The target was a glutamine amidotransferase domain-containing protein from Candidatus Bathyarchaeota archaeon.

Target sequence: MRVLLVSLCSDPLSELEFVRPVEQILRRQGINIFTKHYTKVNLEDVDSAEKAIICGSALRDDAFLDGKTFIWLERLDKPTLGIGSGCQLIIKILGCELFNKTRIGVFKVKLIKKNKLVDKKYFYAYFLTNRAAKITKPLETLAKVGAMECMVKHESREIYGCLFHPEVINSEIIINFALKPDRF

Starting minibinder: MSELIRILERILDTFRKSMKRIAEEIEDLEERGNNDPEVIERLRKKYYDLKEMYDAVERQLREERRRQ

Every structure was modelled, and every gain, loss or tie in binding was computed rather than measured.

## Round 1

For the binder in complex with the target, F15Y+L50F was predicted to enhance affinity, and it became the running best. On the binder's first helix, Tyr15 kept the old phenylalanine's packing against target Tyr126 and added a hydrogen bond to it. On the second helix, Phe50 lay against target Glu17, which leucine had only grazed. Either addition could have outweighed the lost salt bridge between binder Arg42 and target Asp11.

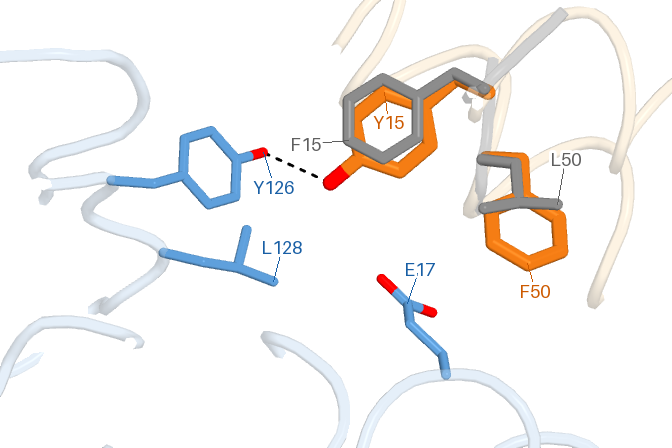
F15Y+L50F near target Glu17, Tyr126 and Leu128, with old side chains gray, new ones orange and target residues blue. Each close-up shows one of several predicted models, with close polar atoms joined by dashes; the text goes by what most predictions agree on, which may be fewer bonds.

## Round 2

Grafting E3K+L4Q+I7V+F50L onto the running best left its predicted grip about the same, so we kept none of it. Binder Lys3 traded packing on target Tyr124 for an uncomfortable closeness to the similarly charged target Lys120. The smaller Val7 also lost Tyr124, and Leu50 hardly reached target Glu17. In return, binder Gln4 preserved leucine's packing and hydrogen-bonded to the backbone of target Val106, while binder Met53 and Gln60 gained packing. The gains and losses may have cancelled.

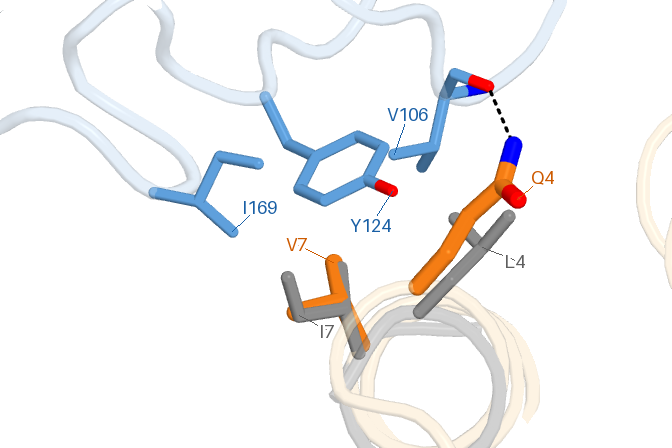
I7V+L4Q beside target Val106, Tyr124 and Ile169.

## Round 3

After I7T+R42K+M53Q+A56M, the binder showed a predicted loss in affinity, and the running best stood. Binder Thr7 still met target Val106 and Ile169, but both it and Glu3 came away from target Tyr124. Lys42 lost arginine's faint contacts, while Gln53 and Met56 kept their predecessors' partners, target Leu128 and Ile104. Polar threonine may have suited the hydrophobic patch poorly, though no mutation was isolated.

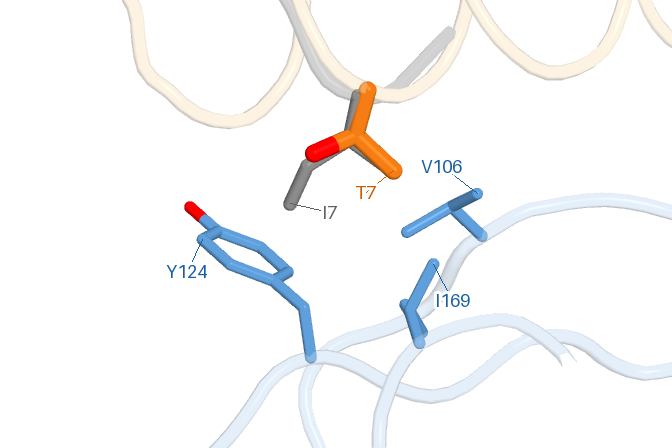
I7T beside target Val106, Tyr124 and Ile169.

## Round 4

The L8Y+R10W+Y15F+K46R variant was predicted to reduce affinity sharply and was dropped. Binder Trp10 gained packing on target Val168 and Ile169, and Tyr8 stayed on target Val106. However, Phe15 lacked the hydrogen bond to target Tyr126, and Arg46 kept the salt bridge to target Glu17 without lysine's hydrogen bond to Ser14. Binder Glu3, Leu4 and Ile11 also lost partners, suggesting that the added bulk had disturbed the seating of the first helix.

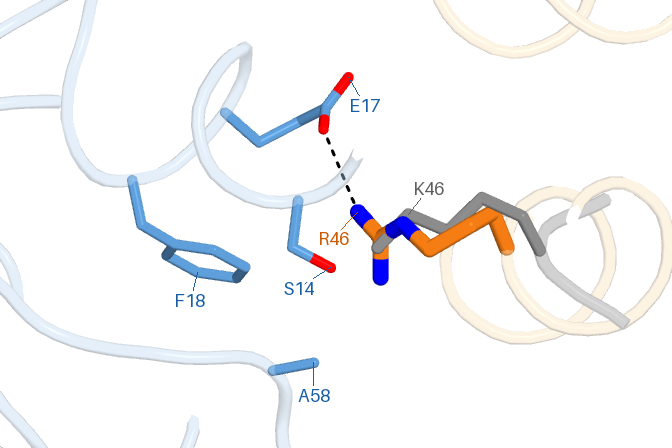
K46R among target Ser14, Glu17, Phe18 and Ala58.

## Round 5

Adding F50N+Q60F greatly loosened the running best's predicted grip, and we discarded it. No reliable binding pose emerged, so there were no new contacts to read. Binder Phe50 had packed on target Glu17, and Gln60 had hydrogen-bonded to the backbone of target Val106. Asparagine offers much less packing surface, and a phenylalanine side chain cannot make that bond, so either change could have mattered.

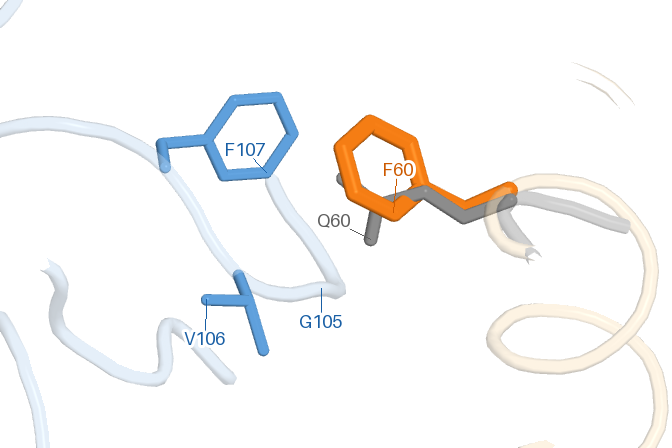
Q60F, laid onto the earlier design's pose, near target Gly105, Val106 and Phe107.

## Round 6

After E3S+R10E+F50W+E52K, predicted affinity fell far below the running best, which stayed in place. Binder Glu52 had formed a salt bridge with target Arg60, and Lys52 instead put a positive charge beside it. That repulsion was a plausible cause, even though binder Asp49 picked up a bridge to the same arginine. Meanwhile, Trp50 still packed on target Glu17, Ser3 scarcely reached target Tyr124, and Glu10 lost a marginal contact with target Ile169.

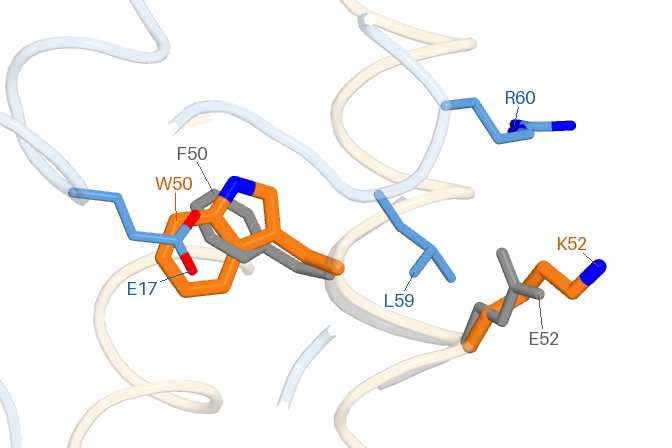
E52K+F50W near target Glu17, Leu59 and Arg60.

## Round 7

R42I+E52G was a strongly affinity-reducing change in the model and was not kept. Neither new residue held a steady contact. Binder Arg42 had only brushed target Asp11 and Leu13, so the more visible loss was Glu52's salt bridge to target Arg60. Glycine also tends to destabilize helices, which may have added to the cost.

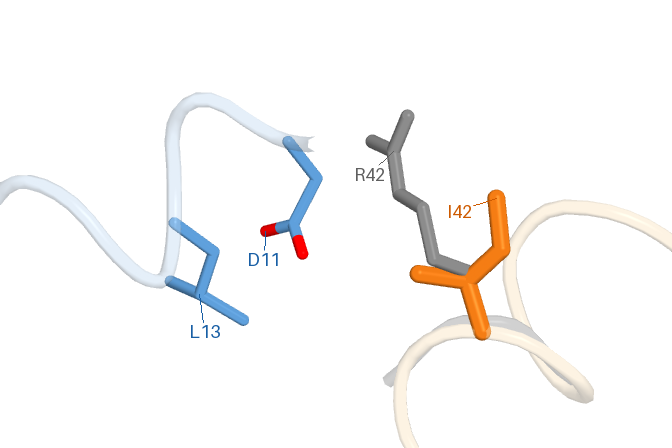
R42I near target Asp11 and Leu13.

## Round 8

Grafting on E3N+Y15M+A56K+Q60Y severely weakened the predicted grip, leaving the running best in place. The variant had no trustworthy pose. The replaced binder residues had contacted target Tyr124, Tyr126, Ile104 and the Val106 backbone, respectively. As in round 5, an aromatic replacement for binder Gln60 accompanied the loss of a clear pose, but other mutations shared the suspicion both times.

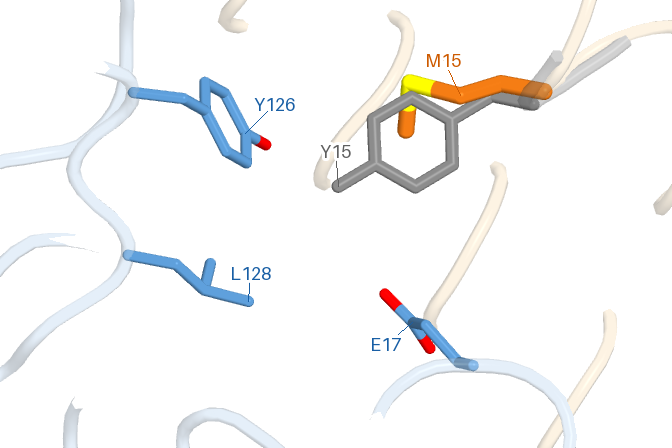
Y15M, laid onto the earlier design's pose, near target Glu17, Tyr126 and Leu128.

## Round 9

After L8F+L43A, the binder showed a large predicted loss in affinity, and we set the pair aside. Ala43 gave up a weak contact with target Leu13. Binder Phe8 still packed on target Val106, but Leu4 lost that partner and Glu3 lost target Tyr124, despite new contacts from binder Asp49 and Gln60. Both losses had also accompanied Tyr8 in round 4, hinting that a ring here crowded the first helix.

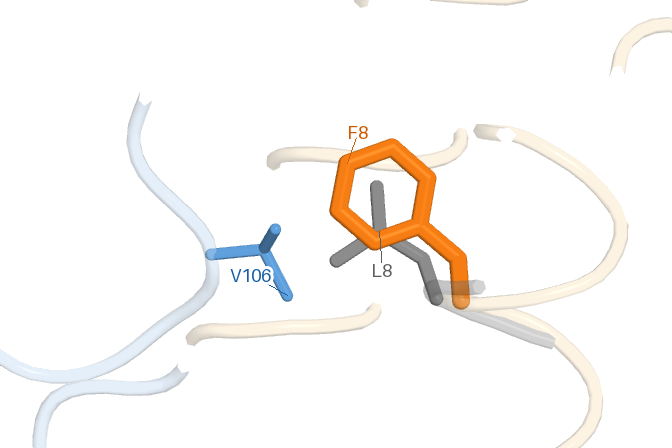
L8F beside target Val106.

## Round 10

The I11L+R32A variant was predicted to reduce affinity and was not carried forward. Binder Ile11 had packed on target Tyr126 and Val168, whereas leucine, branching farther from the backbone, met only Tyr126. Binder position 32 made no steady contact before or after. The contacts alone could not tell us whether the cost came from thinner packing or from an indirect effect of removing the arginine.

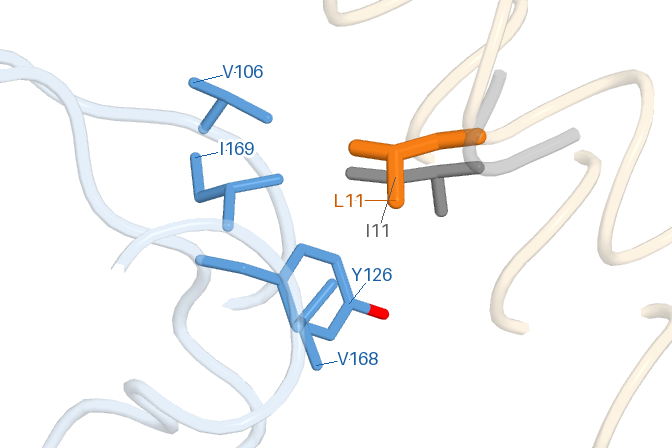
I11L among target Val106, Tyr126, Val168 and Ile169.

## Round 11

Adding L4Q+I11E+L43F+K46R greatly loosened the predicted grip, so the running best remained. The binder settled into a different pose. Its Gln4 lost contact, and Glu11 left target Tyr126 and Val168 for Leu16 and a salt bridge with Arg20. Binder Phe43 moved onto target Val106, Val168 and Ile169, while Arg46 left target Ser14 and Glu17 for Val168 and the Glu167 backbone. A charge at position 11 probably suited the original hydrophobic site poorly and may have encouraged the move.

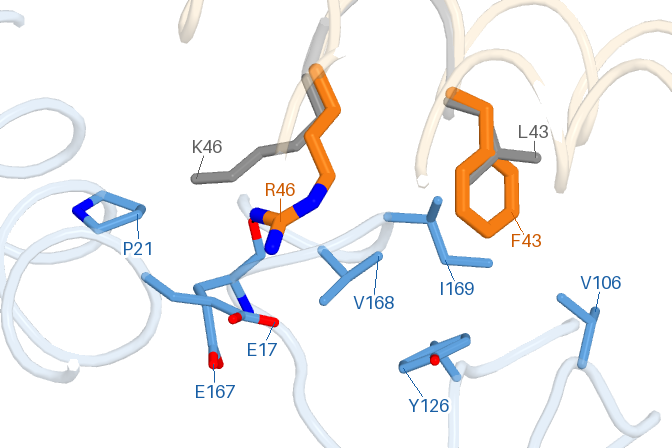
K46R+L43F, with the old binder laid onto the new pose, near target Glu17, Val106, Glu167, Val168 and Ile169.

## Round 12

After Y15F+S18K+E25A+M53Q, the binder showed a predicted gain in affinity, and all these mutations entered the running best. Binder Gln53 kept methionine's packing on target Leu128, and its amide added hydrogen bonds to target Glu17 and Tyr126. Phe15 gave up its own bond to Tyr126 but still packed there. Lys18 and Ala25, like their predecessors, made no steady contact.

Elsewhere, binder Ile11 reached target Ile169, Lys46 packed on target Glu17, and Arg42 regained its bridge to target Asp11. Gln53 was a tempting explanation, but it had made no such hydrogen bonds in round 3, alongside Tyr15, so any benefit probably depended on its neighbours.

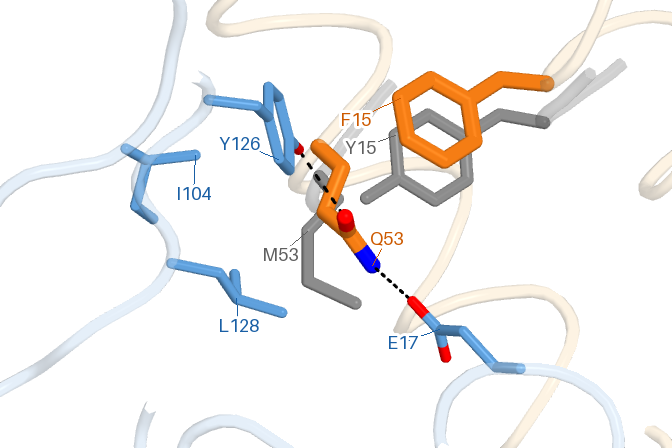
M53Q+Y15F among target Glu17, Ile104, Tyr126 and Leu128.

## Round 13

T14S+K46R was predicted to be affinity-neutral and was not adopted. Binder position 14 had no steady partner either way. Arg46 exchanged lysine's hydrogen bond to target Ser14 and salt bridge to Glu17 for packing on target Leu13. Extra packing from binder Arg42 and Gln60 may have helped compensate.

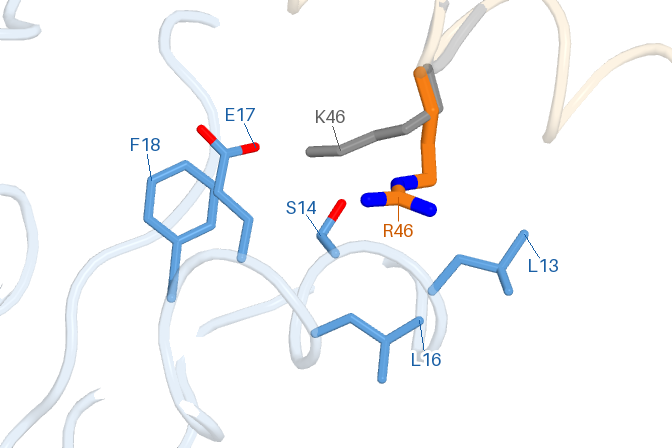
K46R near target Leu13, Ser14 and Glu17.

## Round 14

Grafting I11L+K46R onto the running best left its predicted grip essentially unchanged, and we kept neither mutation. Binder Leu11 retained target Tyr126 but lost Val168 and Ile169, while Arg46 again turned to target Leu13. Binder Gln60 gained packing on target Val106. The tie despite those losses was not well explained by the contacts.

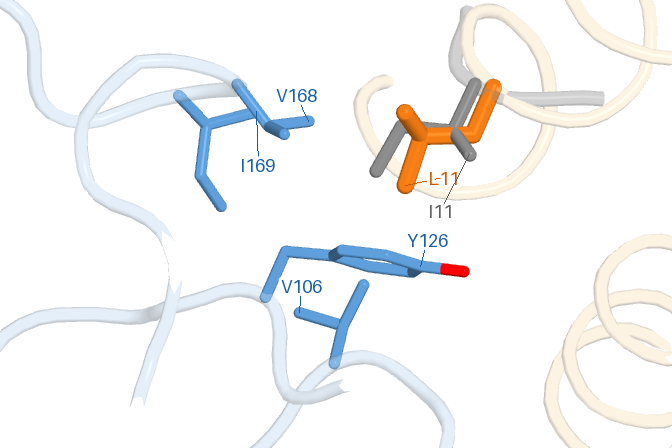
I11L near target Val106, Tyr126, Val168 and Ile169.

## Round 15

After L4Y+I11F+F15M+K46H, the binder showed rough parity in predicted affinity, so the running best stood. Binder Tyr4 kept leucine's packing and added a hydrogen bond to the target Val106 backbone. Phe11 held target Tyr126 and Val168 but not Ile169, and Met15 lost Tyr126. His46 left target Glu17, hydrogen-bonding to Asp11 and packing on Leu13 and Ser14. Glu17 also lost its bond to binder Gln53 but gained a salt bridge from binder Lys18, which may have balanced the exchange.

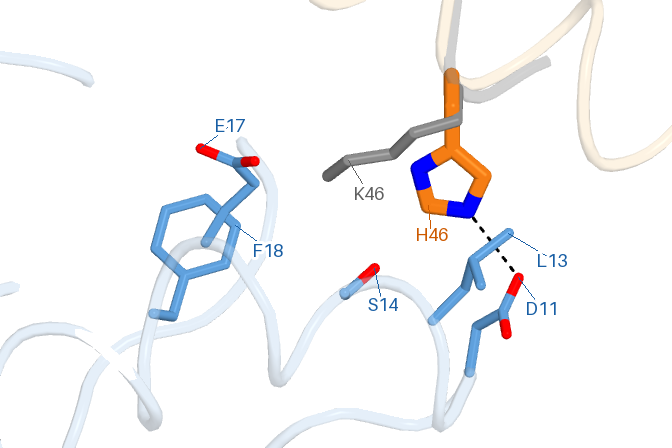
K46H near target Asp11, Leu13, Ser14 and Glu17.

## Round 16

The I11L+A56I variant was affinity-neutral in the model and was not retained. Binder Leu11 again packed only on target Tyr126, and Ile56 met target Ile104, as alanine had. The larger side chain found no new partner. This tie and that of round 14 suggested that leucine at position 11 was tolerable, at least in this background.

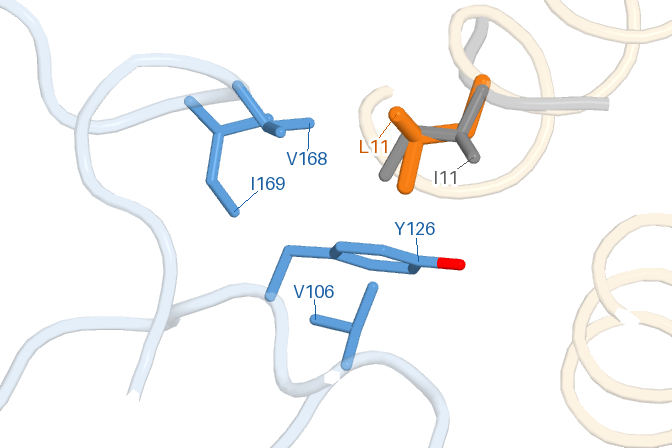
I11L with target Val106, Tyr126, Val168 and Ile169.

## Round 17

Adding P37Q+K46R left the predicted grip about where it was, and the running best was unchanged. Neither proline nor glutamine at binder position 37 steadily touched the target. Arg46 again gave up target Ser14 and Glu17, this time packing on Leu13 and hydrogen-bonding to its backbone. With added packing from binder Arg42 and Gln60, this seemed an even trade.

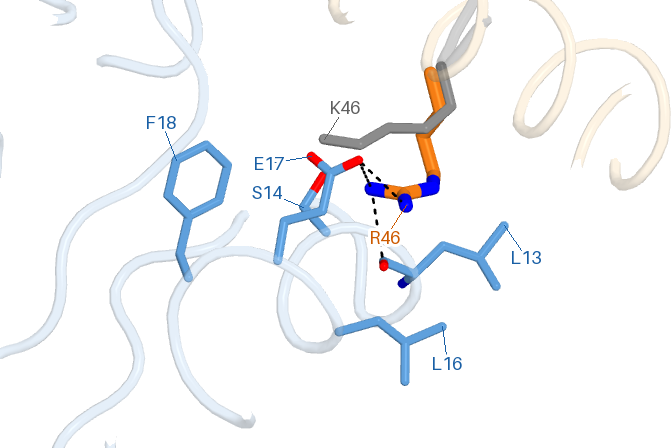
K46R beside target Leu13, Ser14 and Glu17.

## What the predictions favored

The best design overall came from round 12. It carried S18K+E25A+L50F+M53Q relative to the start, with position 15 back to phenylalanine. It had a confidently modelled interface and was predicted to bind far better than the starting minibinder.

Final sequence: MSELIRILERILDTFRKKMKRIAEAIEDLEERGNNDPEVIERLRKKYYDFKEQYDAVERQLREERRRQ

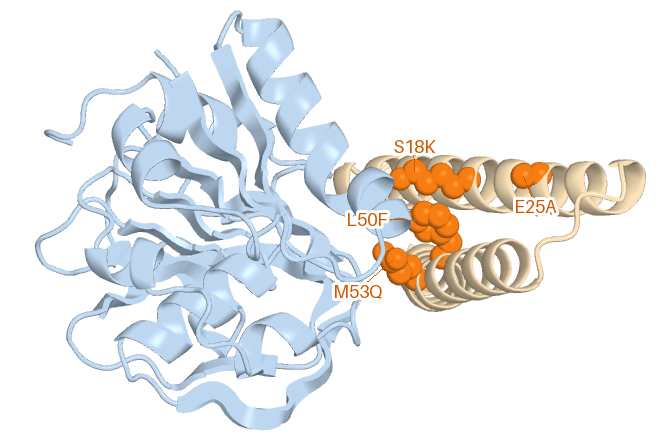
The final complex, with the target pale blue, the binder pale orange and side chains that differ from the start as orange spheres.

On the binder's first helix, the predictions favored hydrophobic side chains. Leu4, Ile7, Leu8 and Ile11 covered the target patch formed by Val106, Tyr124, Tyr126, Val168 and Ile169, with Phe15 adding a ring against Tyr126. Positions 4 and 11 showed some latitude in size.

On the second helix, they favored complementary charges and hydrogen bonds. Binder Arg42 paired with target Asp11, Lys46 with target Ser14 and Glu17, and Glu52 with target Arg60, although arginine or histidine at position 46 could also tie. Binder Gln53 linked target Glu17 and Tyr126, Gln60 bonded to the target Val106 backbone, and Phe50 and Ala56 supplied packing.

The predictions argued against aromatic rings at binder positions 8 and 60, a negative charge at 11, and lysine or glycine in place of Glu52. Each appeared only alongside other mutations, so these remained inferences about what to avoid.